# Designing a nanobody against a Bacteroidota response regulator

Our target was a response regulator from a Bacteroidota bacterium, possibly a single domain of it.

Target sequence: MKHKLVLLVDDDADNNFVNAWILKKEFAEEVEAKQSAQEAIEYLRQRSNLRLELPSVIFLDIRMPIMDGFAFLDEFEKLSSHVKENCKIVMLSSSFDKSDYNRAMDNSHVVKYINKPLTPEALNDIK

Starting nanobody, numbered sequentially along the chain: QVQLVESGGGLVQAGDSLRLSCAASGRTDSILLMGWFRQAPGKERERVASILVSTGSTDYADSVKGRFTISRDNAKRTLYLQMNTLKPEDTAVYYCAAYSSDSHRYWGQGTQVTVSS

Modelled complex:
């Protein structure tokens, strides 16, 4: 069964375009994409405040200008318990970095670390 | 190895139209997406438009929506950018790009577009 709504956060519009297509095909009925961590945090806050459906999974790029993926995690922690309990985070990387992997997987909201671009295989074990 | 060659650039007046072409050669079977970027003097390269190879779906930067059209010849390895209602701020070197399944992006050499006021 596909997820109803997921969120993509990546400053590269082509990454978002390709990954949204893969996700809509293989994983989710609807895909929302944001090109900054700040836009993504505001999106989550607005949906919670308006009592709209929350994305069940957030695919979050690590390397973004101004506010990176780890800074997103810090801001995410400040959001309501409703958001934090209903949104799982998958970190995305263009290349493996052991320090980034360890830091990402130490966060209780992060369920997986994946290399870009997304593949059907990488998505299989995300429930 | 993918090679991309742009053509069609030039000097035009504001309000004119121009059509860019990009011929792709080499190992093109792994390309997921093709697109156009541009770089004005002293600015970073910015995405203009993209097209998914498998579906023909397109996406545009806000600054060019309604004025530019990206297309691809289904039988050919040729990407096009139709640029209508050109403005001086569209002046840039335009680059063809191909995004492959290995997350590598291939670039052409670029073609200059200059729009005089």
């Amino acid at each position: 069964m596909k997820h109803k709504l997921v969120l993509l956060v990546d400053d590269d519009a082509d990454n978002n375009f390709v990954n949204a297509w893969i996700l809509k095909k293989e994983f989710a009925e609807e895909v929302e994409a944001k090109q900054s961590a700040q836009e993504a945090i505001e999106y989550l806050r607005q949906r919670s405040n308006l009592r709209l459906e929350l994305p069940s999974v957030i695919f979050l790029d690590i390397r973004m200008p101004i506010m990176d993926g780890f800074a997103f995690l810090d801001e995410f922690e400040k959001l309501s318990s409703h958001v934090k309990e209903n949104c799982k985070i998958v970190m995305l990387s263009s290349s493996f970095d052991k320090s980034d992997y360890n830091r990402a997987m130490d966060n209780s909201h992060v369920v997986k670390y994946i290399n870009k671009p997304l593949t059907p295989e990488a998505l299989n074990d995300i429930k | 190895q993918v090679q991309l060659v742009e053509s069609g650039g030039g000097l035009v007046q504001a309000g004119d139209s121009l059509r860019l072409s990009c011929a792709a050669s080499g190992r093109t079977d792994s390309i997921l997406l093709m697109g156009w970027f541009r770089q004005a003097p002293g600015k970073e390269r910015e995405r203009v438009a993209s097209i998914l190879v498998s579906t023909g779906s397109t996406d545009y930067a806000d600054s060019v929506k309604g004025r530019f059209t990206i297309s691809r010849d289904n039988a050919k390895r040729t990407l096009y950018l139709q640029m209508n209602t050109l403005k001086p701020e569209d002046t840039a070197v335009y680059y063809c790009a191909a995004y492959s399944s290995d997350s590598h992006r291939y670039w052409g050499q670029g073609t200059q577009v200059t729009v005089s006021s």

Every complex here was modeled, and every binding outcome is a prediction rather than a measurement.

## 1. L52F/T58D

We began in the nanobody's CDR2, where Leu52 lay against the target's Phe17, Val18 and Trp21, and Thr58 grazed Phe17. With L52F/T58D, predicted affinity decreased sharply. No reliable pose emerged, so we can only infer that the larger ring crowded this hydrophobic patch or that the added charge was unwelcome. The starting design remained our baseline.

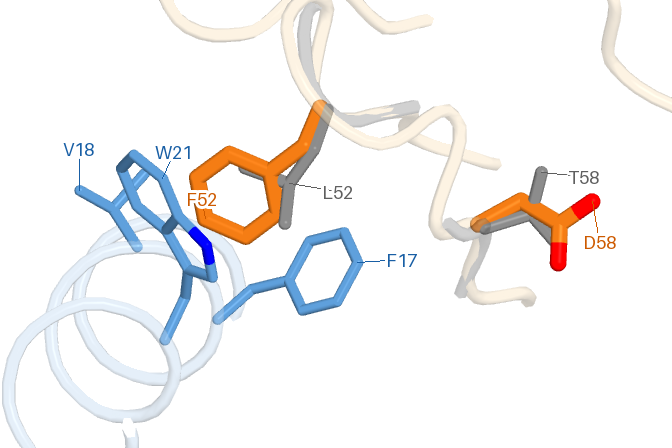
L52F/T58D laid onto the earlier pose near Phe17, Val18 and Trp21, with old side chains gray, new ones orange and target residues blue. Each close-up shows one of several predicted models, with close polar atoms joined by dashes; the text goes by what most predictions agree on, which may be fewer bonds.

## 2. L33F/S54V

Leu33, in CDR1, contacted the target's Asp14, Phe17 and Val18, while Ser54 in CDR2 touched Trp21. This candidate was predicted to bind far more weakly and was set aside. Its placement was uncertain. Both mutations added bulk, which the fit against the target's helix may not have allowed.

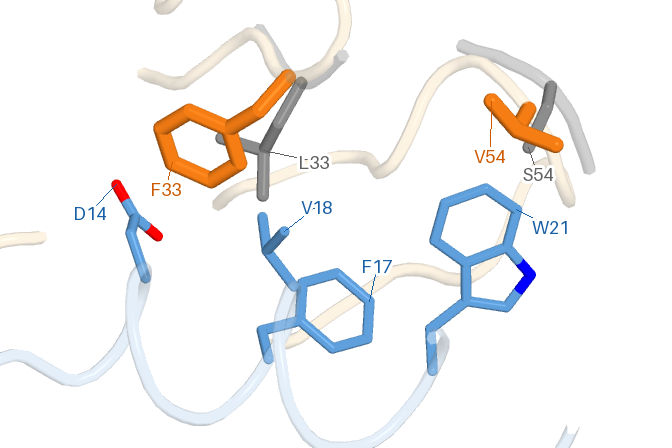
L33F/S54V laid onto the earlier pose beside Asp14, Phe17, Val18 and Trp21.

## 3. L52I/T55D

Here Leu52, on the hydrophobic patch, changed along with Thr55, which rested on the target's Trp21. Predicted affinity increased, and both mutations entered the baseline.

Ile52 kept leucine's partners. Asp55 still lay against Trp21 but also formed a hydrogen bond with it. Tryptophan offers a ring NH that a carboxylate can accept, so this bond is a plausible source of the gain, although the two mutations were not separated.

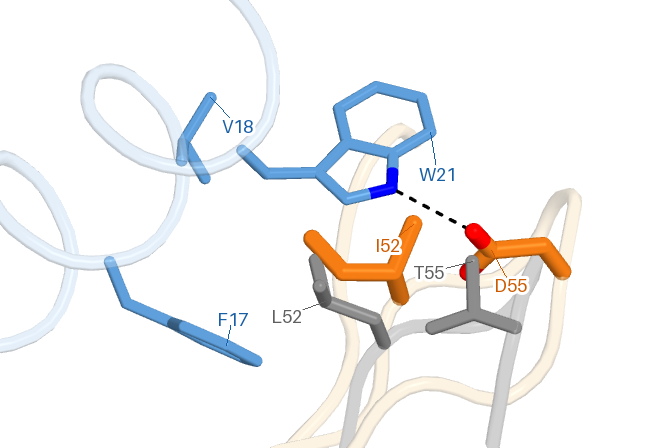
L52I/T55D with the target's Phe17, Val18 and Trp21.

## 4. L33P/Y99N

This candidate altered Leu33, over Asp14, Phe17 and Val18, together with CDR3's Tyr99, which hydrogen-bonded to the target's Asn15 and touched Val18. The pair was expected to hurt badly, and the baseline stood. The complex could not be modeled with confidence. Proline constrains the backbone and asparagine has less reach than tyrosine, so either could have undermined the contacts around Val18.

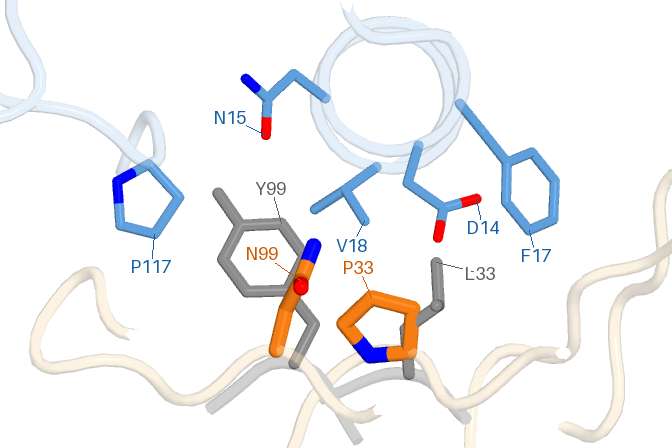
L33P/Y99N near Asp14, Asn15, Phe17, Val18 and Pro117.

## 5. L33V/S101Q

Now the same leucine was shortened to valine, and Ser101 in CDR3, which only brushed the target's Pro117, became glutamine. A large decrease in predicted affinity followed, and neither mutation was kept. There was no dependable pose to inspect. Valine is hydrophobic too, but perhaps too short to reach the helix, and the longer glutamine could equally have interfered.

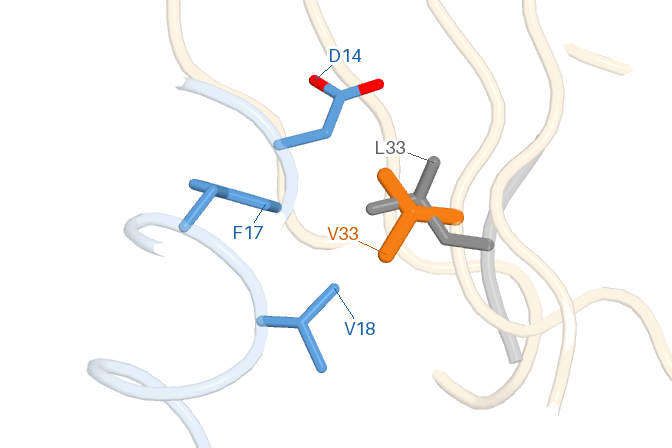
L33V beside the target's Asp14, Phe17 and Val18.

## 6. S103Q/H104K

Further along CDR3, Ser103 hydrogen-bonded to the backbone of the target's Lys116, and His104 had no lasting target contact. The candidate was predicted to bind more tightly and became the baseline.

Gln103 hydrogen-bonded to the backbones of both Ser94 and Lys116, and nestled against Lys116 and Pro117. Lys104 stayed clear of the target. Glutamine's longer reach is the likelier explanation, and the added contacts apparently outweighed the loss of those that Ile52 and Tyr99 had made with Val18.

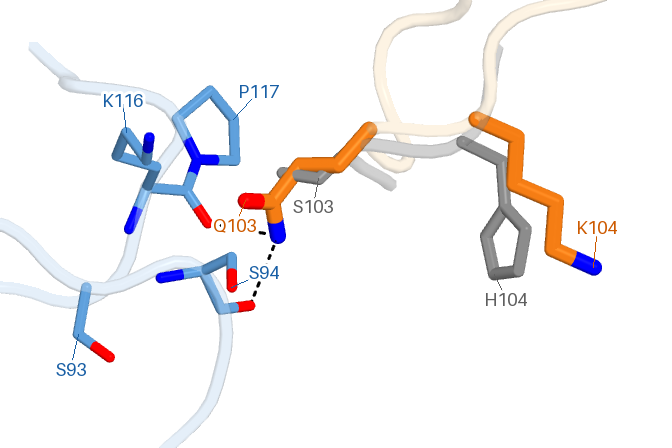
S103Q/H104K with the target's Ser93, Ser94, Lys116 and Pro117.

## 7. S57N/Y99H

Ser57, in CDR2, skimmed the target's Phe17 and Trp21, and Tyr99 still held its hydrogen bond to Asn15. Changing both was predicted to be harmful, so the baseline stayed.

Asn57 made fuller contact with the two aromatic rings, but His99 scarcely reached Asn15. The shorter histidine probably gave up more than the asparagine added.

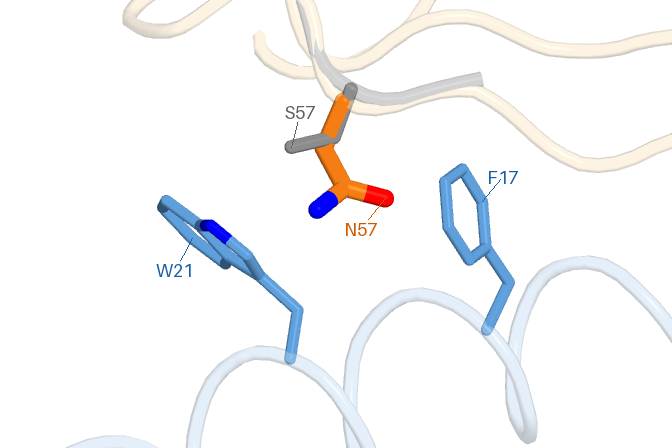
S57N next to the target's Phe17 and Trp21.

## 8. Y99R/S101T

Tyr99, the partner of the target's Asn15, now became arginine, and Ser101, at the fringe of Pro117, became threonine. These mutations were expected to help, and we carried both forward.

Arg99 kept the hydrogen bond to Asn15 and added a salt bridge to Asp12, whereas Thr101 made no persistent contact. A long, positive side chain seems well suited to this acidic stretch. The gain came even though Gln103 let go of Lys116 and the nanobody's Arg105 lost its salt bridge to Asp14.

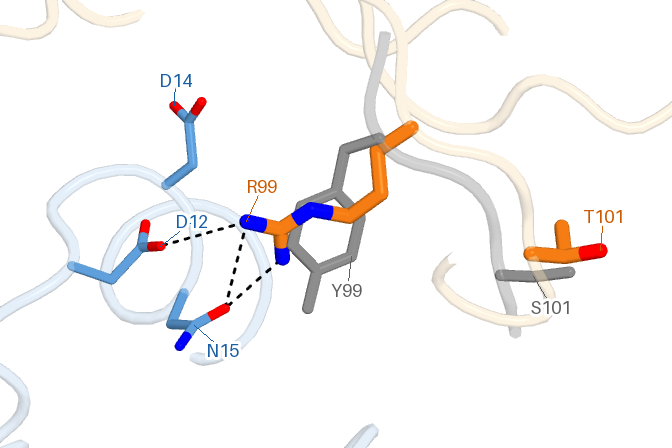
Y99R/S101T with the target's Asp12, Asp14 and Asn15.

## 9. L33N/I52L

This candidate made Leu33 polar where it met Asp14, Phe17 and Val18, and returned Ile52, on Phe17 and Trp21, to leucine. Predicted affinity decreased, and we kept the baseline.

Asn33 hydrogen-bonded to Asp14 and touched Val18 but left Phe17, while Leu52 retained isoleucine's partners. Elsewhere, Asp14 traded its salt bridge with the framework's Arg47 for one with Arg99. The nanobody's Leu32 lost Val18, and Asp55 lost its hydrogen bond to Trp21. The new polar contacts apparently could not compensate for these losses.

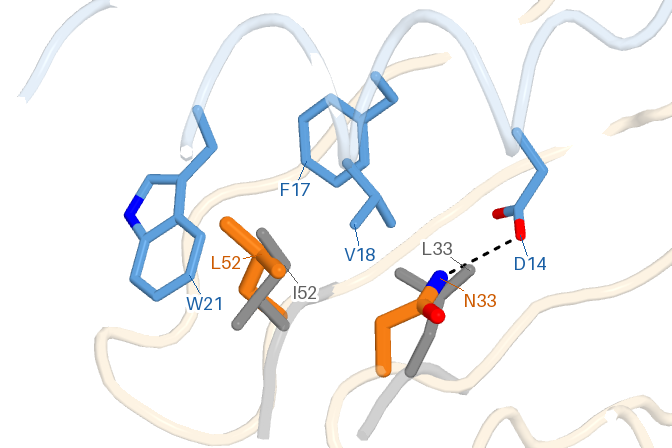
L33N/I52L beside Asp14, Phe17, Val18 and Trp21.

## 10. D55W/D59I

Both of these CDR2 aspartates met aromatic residues on the target: Asp55 hydrogen-bonded to Trp21, and Asp59 leaned on Phe17. With hydrophobic replacements, the nanobody was predicted to bind much more weakly, and the baseline was unchanged. No trustworthy pose was found. Tryptophan cannot accept the hydrogen bond as aspartate did, which may matter, but the mutation at 59 could share the blame.

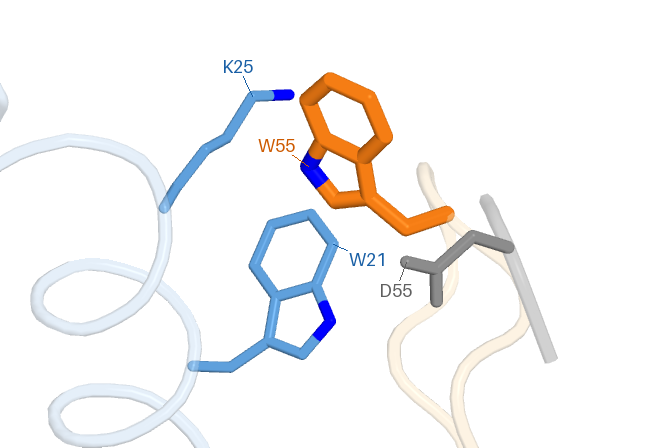
D55W near the target's Trp21 and Lys25.

## 11. S57K/R105Q

By this point Ser57 rested on the target's Phe17, and Arg105 in CDR3 formed a salt bridge with Asp12. The two mutations together were predicted to be harmless, with essentially no change in affinity, and were not adopted.

Lys57 stayed on Phe17, while Gln105 made no steady contact. Perhaps Arg99, which also paired with Asp12, made the lost bridge dispensable, or perhaps the two changes offset each other.

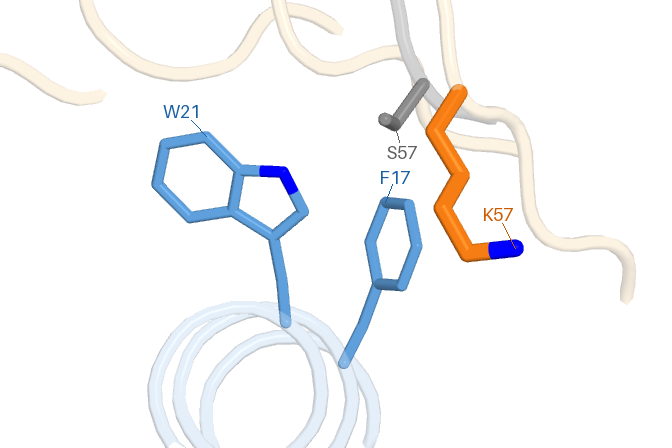
S57K with the target's Phe17 and Trp21.

## 12. S50H/D55I

Ser50, in CDR2, hydrogen-bonded to the target's Asp14 and touched Phe17, and Asp55 was bonded to Trp21. Replacing them was predicted to be very harmful, leaving the baseline in place. The pose was again uncertain. Histidine may be too large for serine's niche, and isoleucine's side chain cannot hydrogen-bond at all.

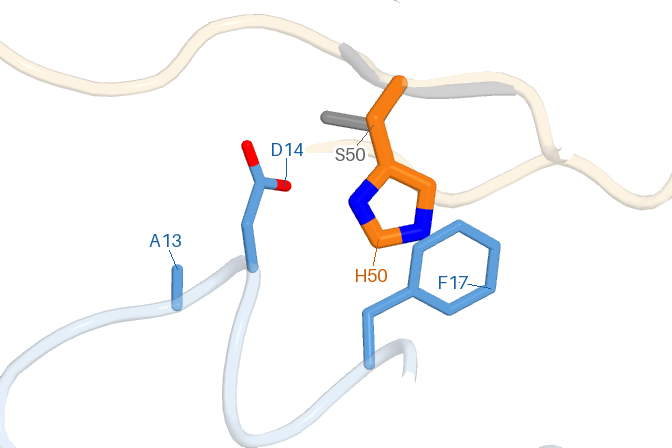
S50H laid onto the earlier pose near Ala13, Asp14 and Phe17.

## 13. L32F/L33G

These neighboring CDR1 leucines covered the target's helix, with Leu32 on Val18 and Trp21, and Leu33 on Asp14, Phe17 and Val18. The candidate was predicted to bind more weakly and was dropped.

Phe32 touched only Val18, and Gly33 had no stable contact, so reduced hydrophobic coverage is a likely cause. Arg99 also switched from Asp12 to Asp14, and Arg47 lost its salt bridge. Size alone does not explain why this glycine candidate suffered less than the earlier valine one, which had a different baseline and accompanying mutation.

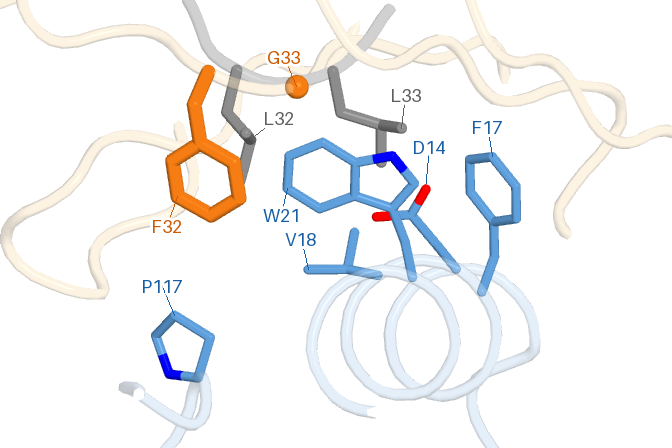
L32F/L33G with Asp14, Phe17, Val18, Trp21 and Pro117.

## 14. I51L/D55F

In CDR2, Ile51 made only glancing contact with the target's Phe17, while Asp55 both touched and hydrogen-bonded to Trp21. Predicted affinity decreased steeply, so the baseline held.

Leu51 remained peripheral, and Phe55 lay against Trp21 without the hydrogen bond. This suggests that aromatic contact was a poor substitute for aspartate's polar one, though an effect of Leu51 on the loop cannot be excluded.

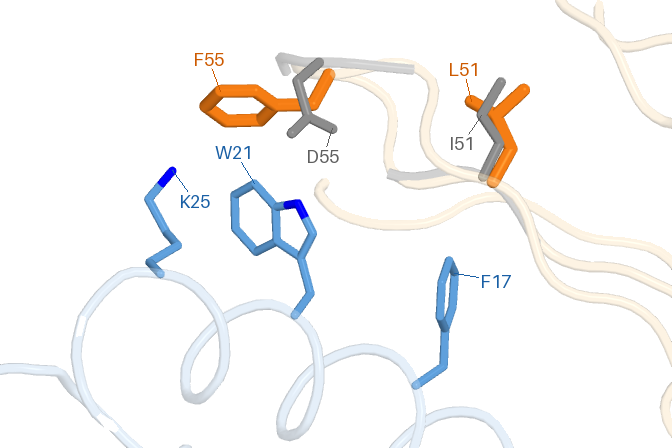
D55F/I51L near the target's Phe17, Trp21 and Lys25.

## 15. I52N/S57W

Ile52 sat on the target's Phe17 and Trp21, and Ser57 on Phe17. Their replacement was expected to hurt severely and was not retained.

The modeled nanobody adopted a different pose, with Asn52 hydrogen-bonded to the target's Asn102, and Trp57 against its Asn102, Arg103 and Asp106. Removing a hydrophobic anchor while adding a bulky neighbor probably spoiled the original fit.

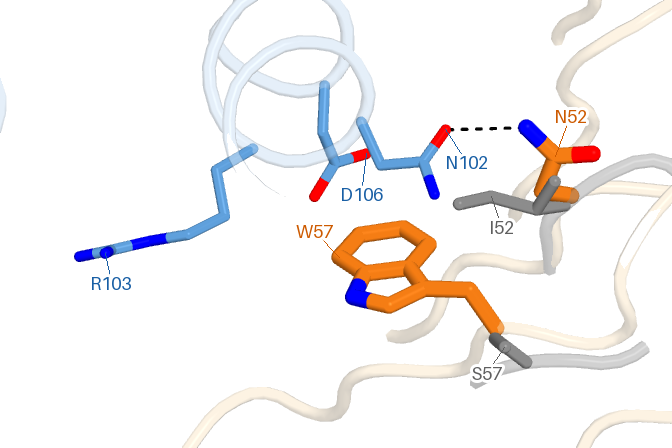
S57W/I52N by the target's Asn102, Arg103 and Asp106, with the old binder laid onto the new pose.

## What the predictions favor

The best design was candidate 8, carrying L52I/T55D/Y99R/S101T/S103Q/H104K. It was predicted to bind far more tightly than the starting nanobody, with a confidently modeled interface.

Final sequence: QVQLVESGGGLVQAGDSLRLSCAASGRTDSILLMGWFRQAPGKERERVASIIVSDGSTDYADSVKGRFTISRDNAKRTLYLQMNTLKPEDTAVYYCAARSTDQKRYWGQGTQVTVSS

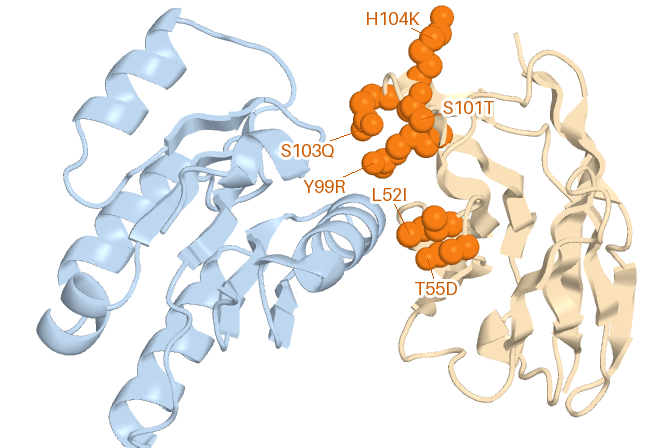
The whole final complex, with the target pale blue, the binder pale orange and side chains that differ from the start as orange spheres.

Since mutations came in pairs, the preferences at single positions are inferences. The predictions favored aliphatic cover for the target's Phe17, Val18 and Trp21, supplied by the nanobody's Leu32, Leu33 and Ile52, with Ser57 and Asp59 also bordering Phe17. Around that patch, they favored well-placed polar partners: Asp55 accepting a hydrogen bond from Trp21, Arg47 and the small Ser50 meeting Asp14, and Arg99 reaching both Asp12 and Asn15. Gln103 extended the interface to the target's Pro117, while positions 57 and 105 appeared more forgiving.

The predictions argued against replacing Leu33, placing a bulky or polar residue at 52, enlarging Ser50, or shortening the side chain at 99. They also consistently disfavored candidates with a hydrophobic residue at 55, even though that position sits beside a tryptophan.